The target is an ASCH domain-containing protein from Alphaproteobacteria, and the sequence used here may be one domain of a longer chain. Its binding site spans strands, helices and the loops beside them, offering hydrophobic patches, exposed backbone and several basic side chains. The binder is a 63-residue minibinder. None of the binders described here has been made or tested, and all structures and binding effects are computed.

Target sequence: MVAYSFTPRFEVPILEGRKTRTIRAIGRRRHARPGEELQLYVGMQTSACRLLARRSCSSVVPVRLVFGTAGLAELFEVDGAPIAPAAMEAFARADGFEDTGDMARFWFATHAKRGTAVVDFAGLMVSWA

Starting binder sequence: QRYYFTDSEFEIFFDIFRDDEEAGNALKRLYELYQAGESESEEAKRLYRRIKRHLRENFPDEA

A model of the two together, with the target as the first chain:
Amino acid sequence: MVAYSFTPRFEVPILEGRKTRTIRAIGRRRHARPGEELQLYVGMQTSACRLLARRSCSSVVPVRLVFGTAGLAELFEVDGAPIAPAAMEAFARADGFEDTGDMARFWFATHAKRGTAVVDFAGLMVSWA
Amino acid sequence: QRYYFTDSEFEIFFDIFRDDEEAGNALKRLYELYQAGESESEEAKRLYRRIKRHLRENFPDEA
Repeated sequence: MVAYSFTPRFEVPILEGRKTRTIRAIGRRRHARPGEELQLYVGMQTSACRLLARRSCSSVVPVRLVFGTAGLAELFEVDGAPIAPAAMEAFARADGFEDTGDMARFWFATHAKRGTAVVDFAGLMVSWA
Repeated sequence: QRYYFTDSEFEIFFDIFRDDEEAGNALKRLYELYQAGESESEEAKRLYRRIKRHLRENFPDEA
């Protein structure tokens, strides 16, 4: 079993089944494997920590996200292959965002270094749908 | 300002940290201090802050 924590805005997308995966940095802790139980929490680092759902991991693949100047989604790679530009909006919504612009604002706020105009993120996409 | 975990939080964190020896041992020691009535001791407060830092570093609230 592996736990993942979310900001409160993703609670409804998760519970409604719109959000079917999470994209995380490769770090010190282990990520889930296919067939493993996922525990999805809100606010694990706060006293408001609560379990949203238990899901079964369906896949874990490498992902690369590039957001350019003005917050435009320039490239999404899944398992080493770029997705079509026409599929980027659906990709953002399946990650619980309203659109690619919303996703870009979130990714810049959480992953951009001071003074950079581009986010180029590499990590894992852990899916449960 | 709260400096303690509830019993429910202990249960959650014991489950989450079962593959993390250092965090698991810190949590176990903190629980032992609580069982001994020492939840307000300096050791208990240090362990509480260490576990909170570990949660921020390894279980951040993300998308």

In the starting model, binder I12 and I16, in helix 1, rest against target Y41, while helix 3 approaches target R29 and Q45. The binder's C-terminal loop runs past target S5 and T7 and ends with A63 among target F10, F97 and F106. Each mutant is built from the best design so far, called the reference, and compared with it. All replacements are in the binder.

The first mutant combines D15E and P60F, and in sum the predicted change is neutral. In helix 1, E15 keeps the aspartate's contact with target M1 and its hydrogen bond to Q39, but lies near the like charge of target E37. In the terminal loop, F60 loses the proline's backbone hydrogen bond to target R24 and only grazes the surface, while binder E62 gains a salt bridge to that arginine. Gains and losses may cancel, and neither replacement is kept.

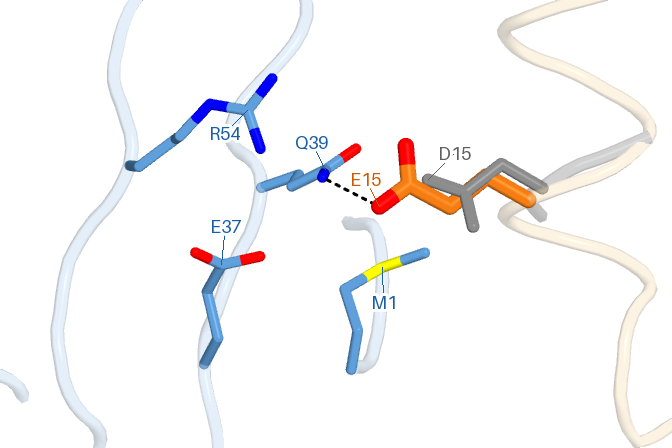
D15E beside target M1, E37, Q39 and R54, with the old side chain gray, the new one orange and the target's residues blue. Throughout, dashed lines are the polar contacts of just the one model drawn; the text counts only contacts that most of the models share.

The N58D replacement, in helix 3, seems to help predicted binding. The asparagine made a backbone hydrogen bond to target R29, whereas the aspartate lies against R29 and forms a salt bridge with target R28. A negative charge of nearly unchanged size plausibly suits this pair of arginines. The mutant becomes the reference.

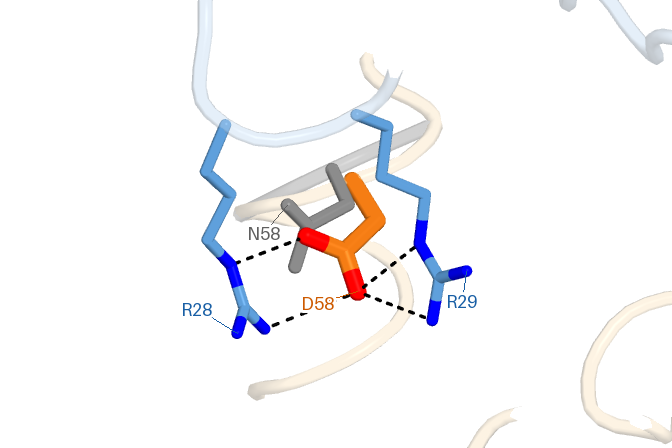
N58D with target R28 and R29.

Set against this reference, the K52H mutant is predicted to be worse. The lysine reaches from helix 3 to donate a hydrogen bond to the backbone of target Q45, which the histidine scarcely meets. A shorter, stiffer and mostly uncharged side chain may be less suited to the position, and K52 stays.

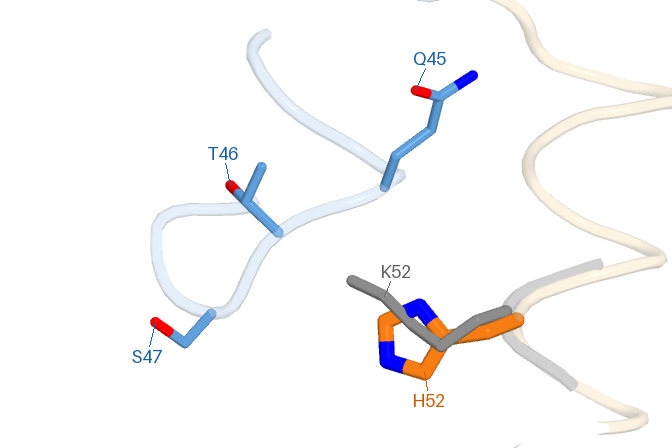
K52H with target Q45, T46 and S47.

The modelled binding of the R56S mutant underperforms the reference. The arginine, also in helix 3, leans on target Q45, and serine is probably too short to offer the same surface. A new backbone hydrogen bond between binder I16 and target R29 does not appear to compensate, so R56 is retained.

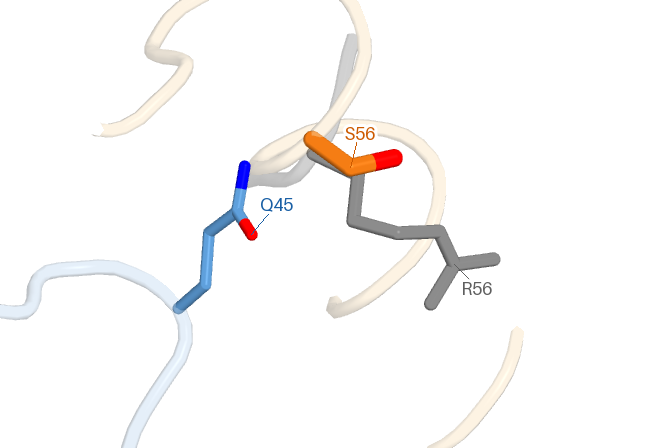
R56S with target Q45.

Together, R56F and E62Q reduce predicted affinity. In the reference, binder R56 contacts target Q45, while E62 pairs its backbone with target S5 and T7 and rests on R24. The mutant cannot be placed on the target with confidence, so its contacts are unknown. Each replacement removes a charge, but their effects cannot be separated, and both are dropped.

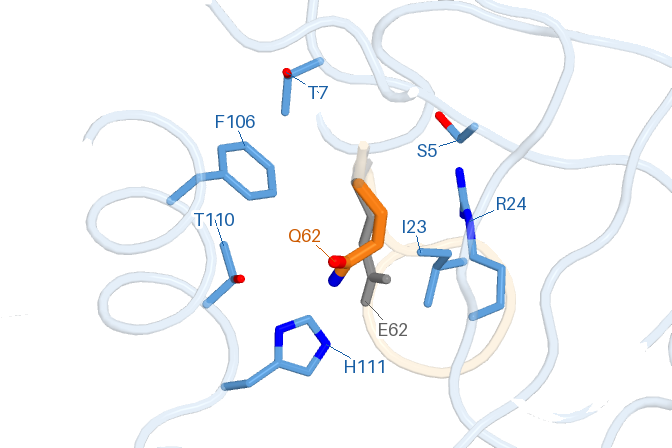
E62Q among target S5, T7, R24, F106 and H111.

The F13Y mutant is expected to bind about as strongly as the reference. The phenylalanine in helix 1 only brushes target M44 and C49, and the tyrosine's added hydroxyl allows a hydrogen bond to the M44 backbone. Binder E9 also gains contact with target S47, but binder L55 and D61 lose their packing on target M44 and Q45, respectively. The exchange appears even, and the reference stands.

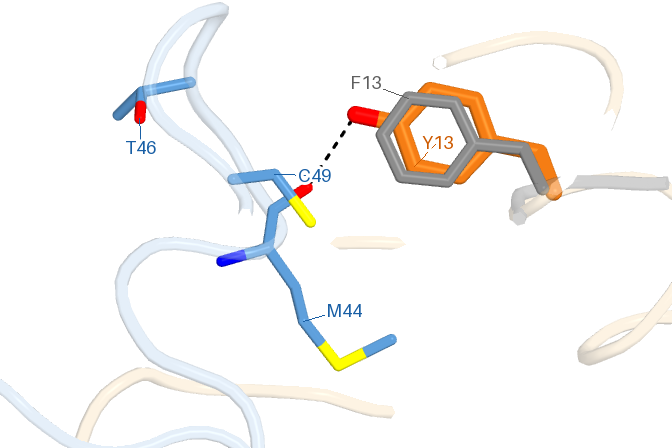
F13Y with target M44, T46 and C49.

For F59G, the predicted result is a large setback. In the reference, this phenylalanine in the terminal loop lies against target A3, R29 and M44. Glycine removes the side chain and loosens the backbone, and no reliable bound arrangement emerges. The loop probably depends on hydrophobic packing here, and the replacement is discarded.

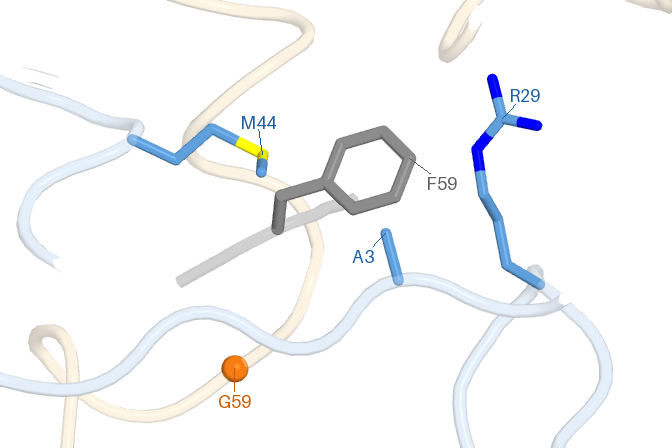
F59G, laid onto the earlier design's pose, with target A3, R29 and M44.

The F59K replacement seems to hurt predicted binding severely, and it too leaves the binder's placement uncertain. Lysine has length, but it would bring a positive charge to the nonpolar target A3 and M44 and close to the basic R29. Merely having a side chain here appears insufficient, and the reference is unchanged.

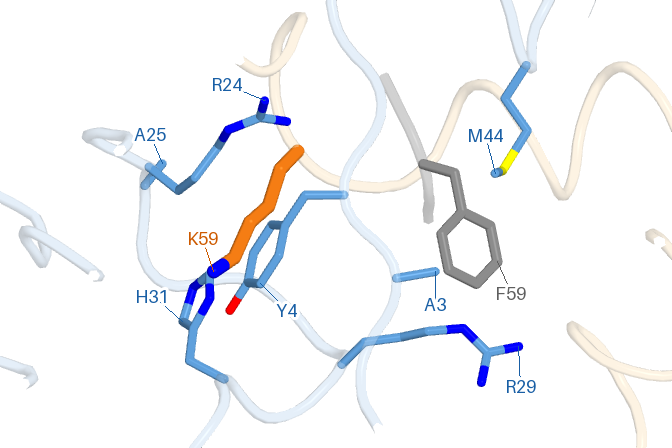
F59K, laid onto the earlier design's pose, near target A3, Y4, R24, R29 and M44.

Compared with the reference, D58E is computed to be worse. Glutamate preserves the charge with which the aspartate engages target R28, beside R29, yet the mutant has no dependable pose. The extra methylene may misplace the carboxylate, although there are no contacts to confirm this. D58 remains.

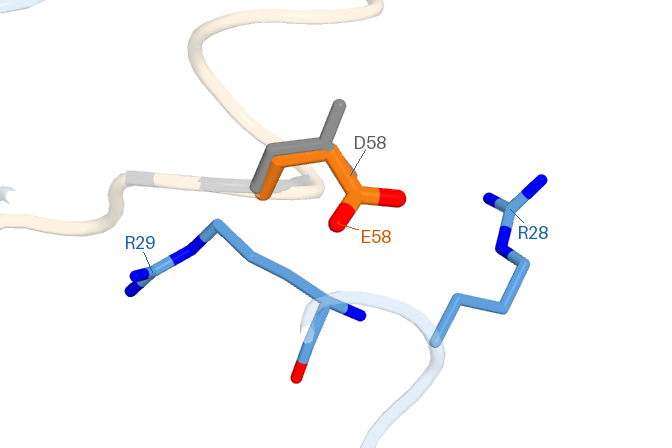
D58E with target R28 and R29.

In predicted binding, the F59V mutant outperforms the reference. Valine keeps the contacts with target A3 and M44, gives up R29, and adds packing on Y4 and a backbone hydrogen bond to Q45. Binder I12 and F13 also settle against target M44. A compact hydrophobic group seems to let the loop and helix 1 close around the methionine more snugly than the ring did. This mutant is the new reference.

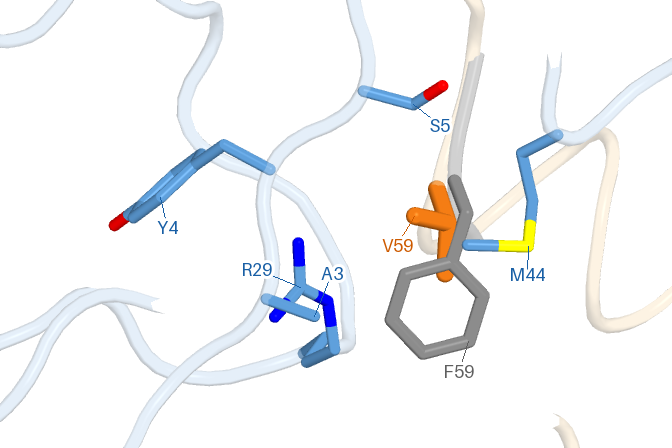
F59V with target A3, Y4, S5, R29 and M44.

The E9Q replacement enhances predicted affinity. The glutamate in helix 1 hardly reaches target T46 and S47, whereas the glutamine rests on S47 and hydrogen-bonds to the T46 backbone. An amide can donate to a backbone carbonyl, as a carboxylate cannot, which may explain the gain. Elsewhere, binder D20 and H54 engage target R28 and binder K52 regains its bond to target Q45, while binder D58 loses a backbone bond to target R29. Q9 is carried forward.

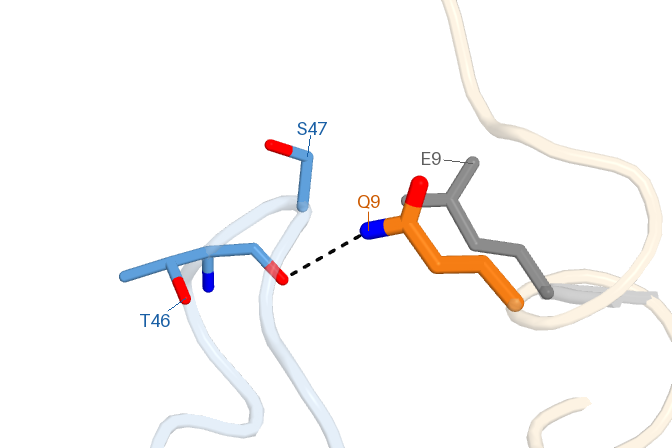
E9Q with target T46 and S47.

The V59T mutant is expected to bind far less strongly than the reference. Threonine has nearly the shape of valine, with a hydroxyl in place of one methyl, yet it leaves target A3, Y4, M44 and Q45 and lies against R29. Helix 1 also rearranges, losing its contacts with target Q39, S47 and C49 and bringing binder R18 near the like-charged target R30. The patch seems to need nonpolar character as well as fit, and V59 stays.

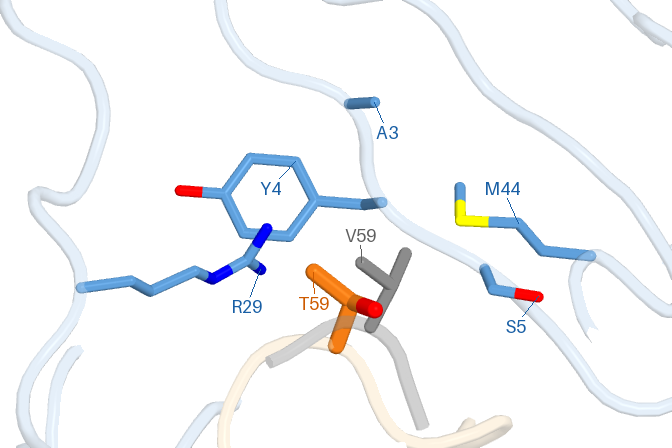
V59T with target A3, Y4, S5, R29 and M44.

The pair F13Y and E62D amounts to a predicted improvement. Binder Y13 keeps the packing on target M44 and adds a hydrogen bond to its backbone. Binder D62 preserves the backbone pairing with target S5 and T7 and the contact with R24, and adds a hydrogen bond to H111. Binder D58 recovers its backbone bond to target R29, though binder D20 and H54 release target R28 and binder I16 leaves target A3. F13Y alone was neutral, but in a different reference, so neither replacement can be given the credit. Both enter the reference.

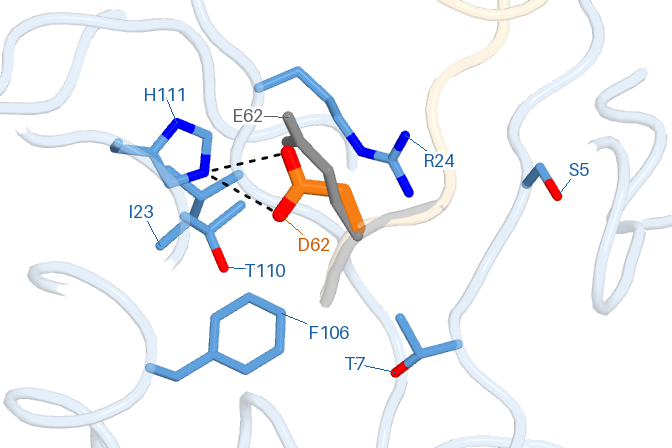
E62D among target S5, T7, R24, F106 and H111.

The L55F replacement appears to hurt greatly in the prediction. The leucine in helix 3 sits against target M44 and makes a backbone hydrogen bond to Q45. Phenylalanine touches both residues but loses that bond, while binder I12 comes away from target M44 and binder V59 from target A3. The ring probably crowds the cluster around the methionine, and L55 is retained.

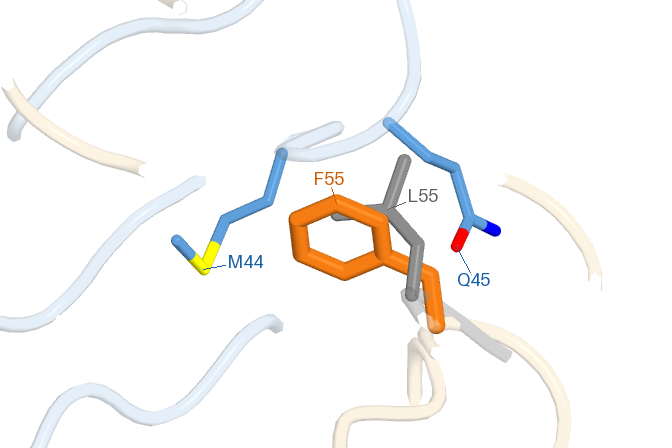
L55F with target M44 and Q45.

Measured against the reference in the model, the mutant carrying L55F and A63V is far worse. Binder A63 normally nestles among target F10, F97 and F106 and makes a backbone hydrogen bond to K19, but the mutant yields no trustworthy complex. Valine may crowd those rings. However, L55F was already very damaging alone, so the result says little about A63V. Neither is kept.

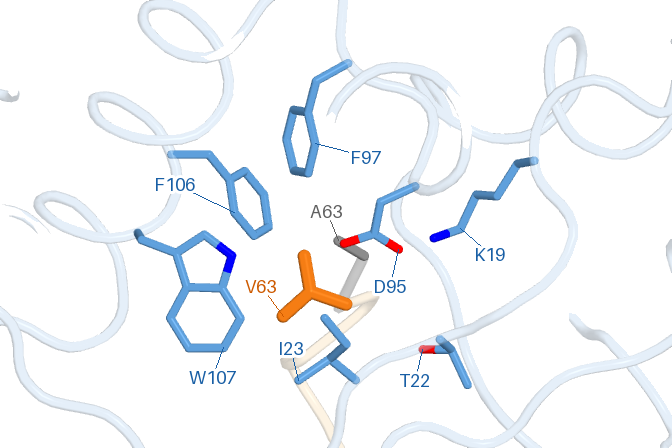
A63V among target K19, T22, F97, F106 and W107.

The predicted binding of the I16V mutant parallels that of the reference. Though smaller by one carbon, valine keeps the packing of helix 1 on target Y41 and M44 and also touches A3, while binder R56 gains a backbone hydrogen bond to target Q45. Either branched hydrophobic residue seems adequate, and I16 remains.

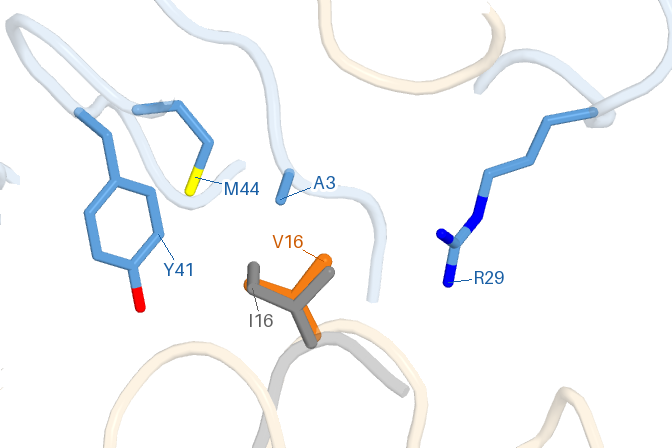
I16V with target A3, R29, Y41 and M44.

The K52R replacement is neutral with respect to predicted affinity. Arginine loses the lysine's hydrogen bond to the target Q45 backbone, while binder D20 and H54 re-engage target R28. Since histidine also lost this bond and fared worse, length or positive charge may matter more than the bond itself. The reference keeps K52.

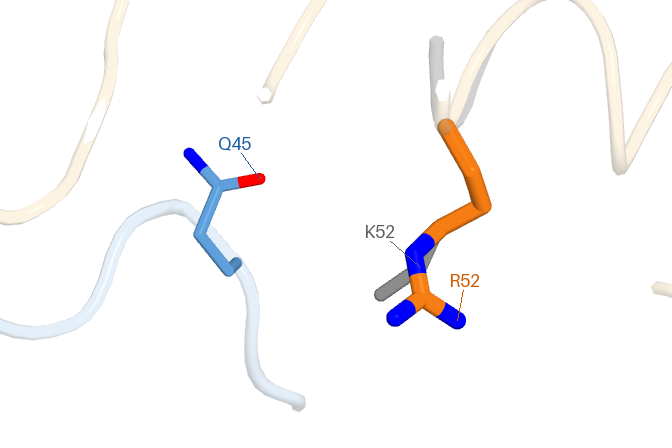
K52R with target Q45.

The A63L mutant is expected to bind much more weakly than the reference, and its position on the target is unresolved. Here the terminal alanine is replaced alone. Leucine would suit the hydrophobic character of target F10, F97 and F106, so the likelier difficulty is size, with the pocket leaving room for little more than a methyl group. A63 stays.

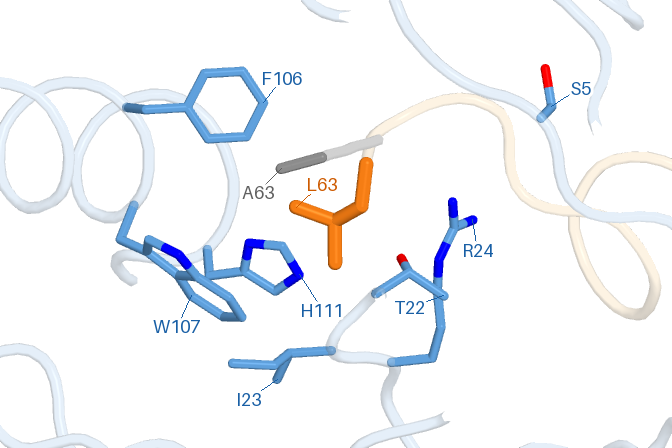
A63L among target S5, T22, R24, F106, W107 and H111.

The computed outcome for L55G is a major setback. Glycine keeps the backbone hydrogen bond to target Q45 but offers no side chain to M44, and it may also destabilize helix 3. Binder Q9 and Y13 find new hydrogen bonds, but binder Q9, I12 and V59 lose their packing on target S47, C49 and A3, respectively. Taken with L55F, this suggests that the position needs a side chain of about leucine's size. The replacement is not adopted.

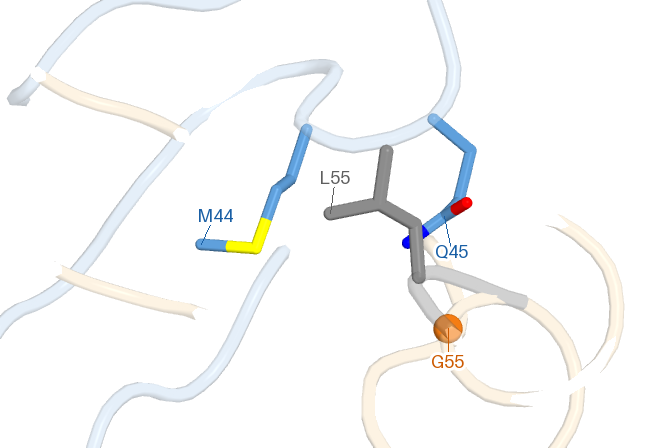
L55G with target M44 and Q45.

The best design overall carries E9Q, F13Y, N58D, F59V and E62D. It is predicted to bind far better than the starting design, and its interface is modelled with confidence.

Final binder sequence: QRYYFTDSQFEIYFDIFRDDEEAGNALKRLYELYQAGESESEEAKRLYRRIKRHLREDVPDDA

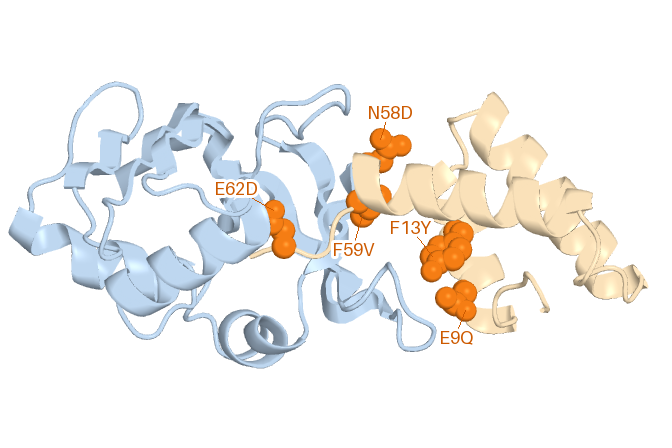
The whole final complex, with the target pale blue, the binder pale orange and the side chains that differ from the start as orange spheres.

The predictions favor a closely fitted hydrophobic cluster around target M44, formed by binder I12, Y13, I16, L55 and V59. Position 59 does best with valine and accepts phenylalanine, but glycine, lysine and threonine should be avoided. Position 55 favors leucine over both an aromatic ring and glycine, while position 16 takes isoleucine or valine. At the end of the chain, the target's aromatic pocket favors alanine at 63 over the bulkier leucine.

Around these hydrophobic contacts, the models favor side chains that can hydrogen-bond to the backbone of the target's M44 to T46 loop, notably glutamine at binder position 9, with long basic residues at 52 and 56 rather than histidine and serine, respectively. Near target R28 and R29, aspartate at 58 is preferred to asparagine or glutamate, although in the final model it is binder E57 that forms the salt bridge with R28. Binder D61 and D62 hold the terminal loop along target S5 and T7, with D62 also reaching target H111, but the evidence for D62, as for Y13, comes from the two together. Throughout, the predictions favor matching size as well as chemistry, since an added ring or hydroxyl in the wrong place can unsettle contacts well beyond the residue replaced.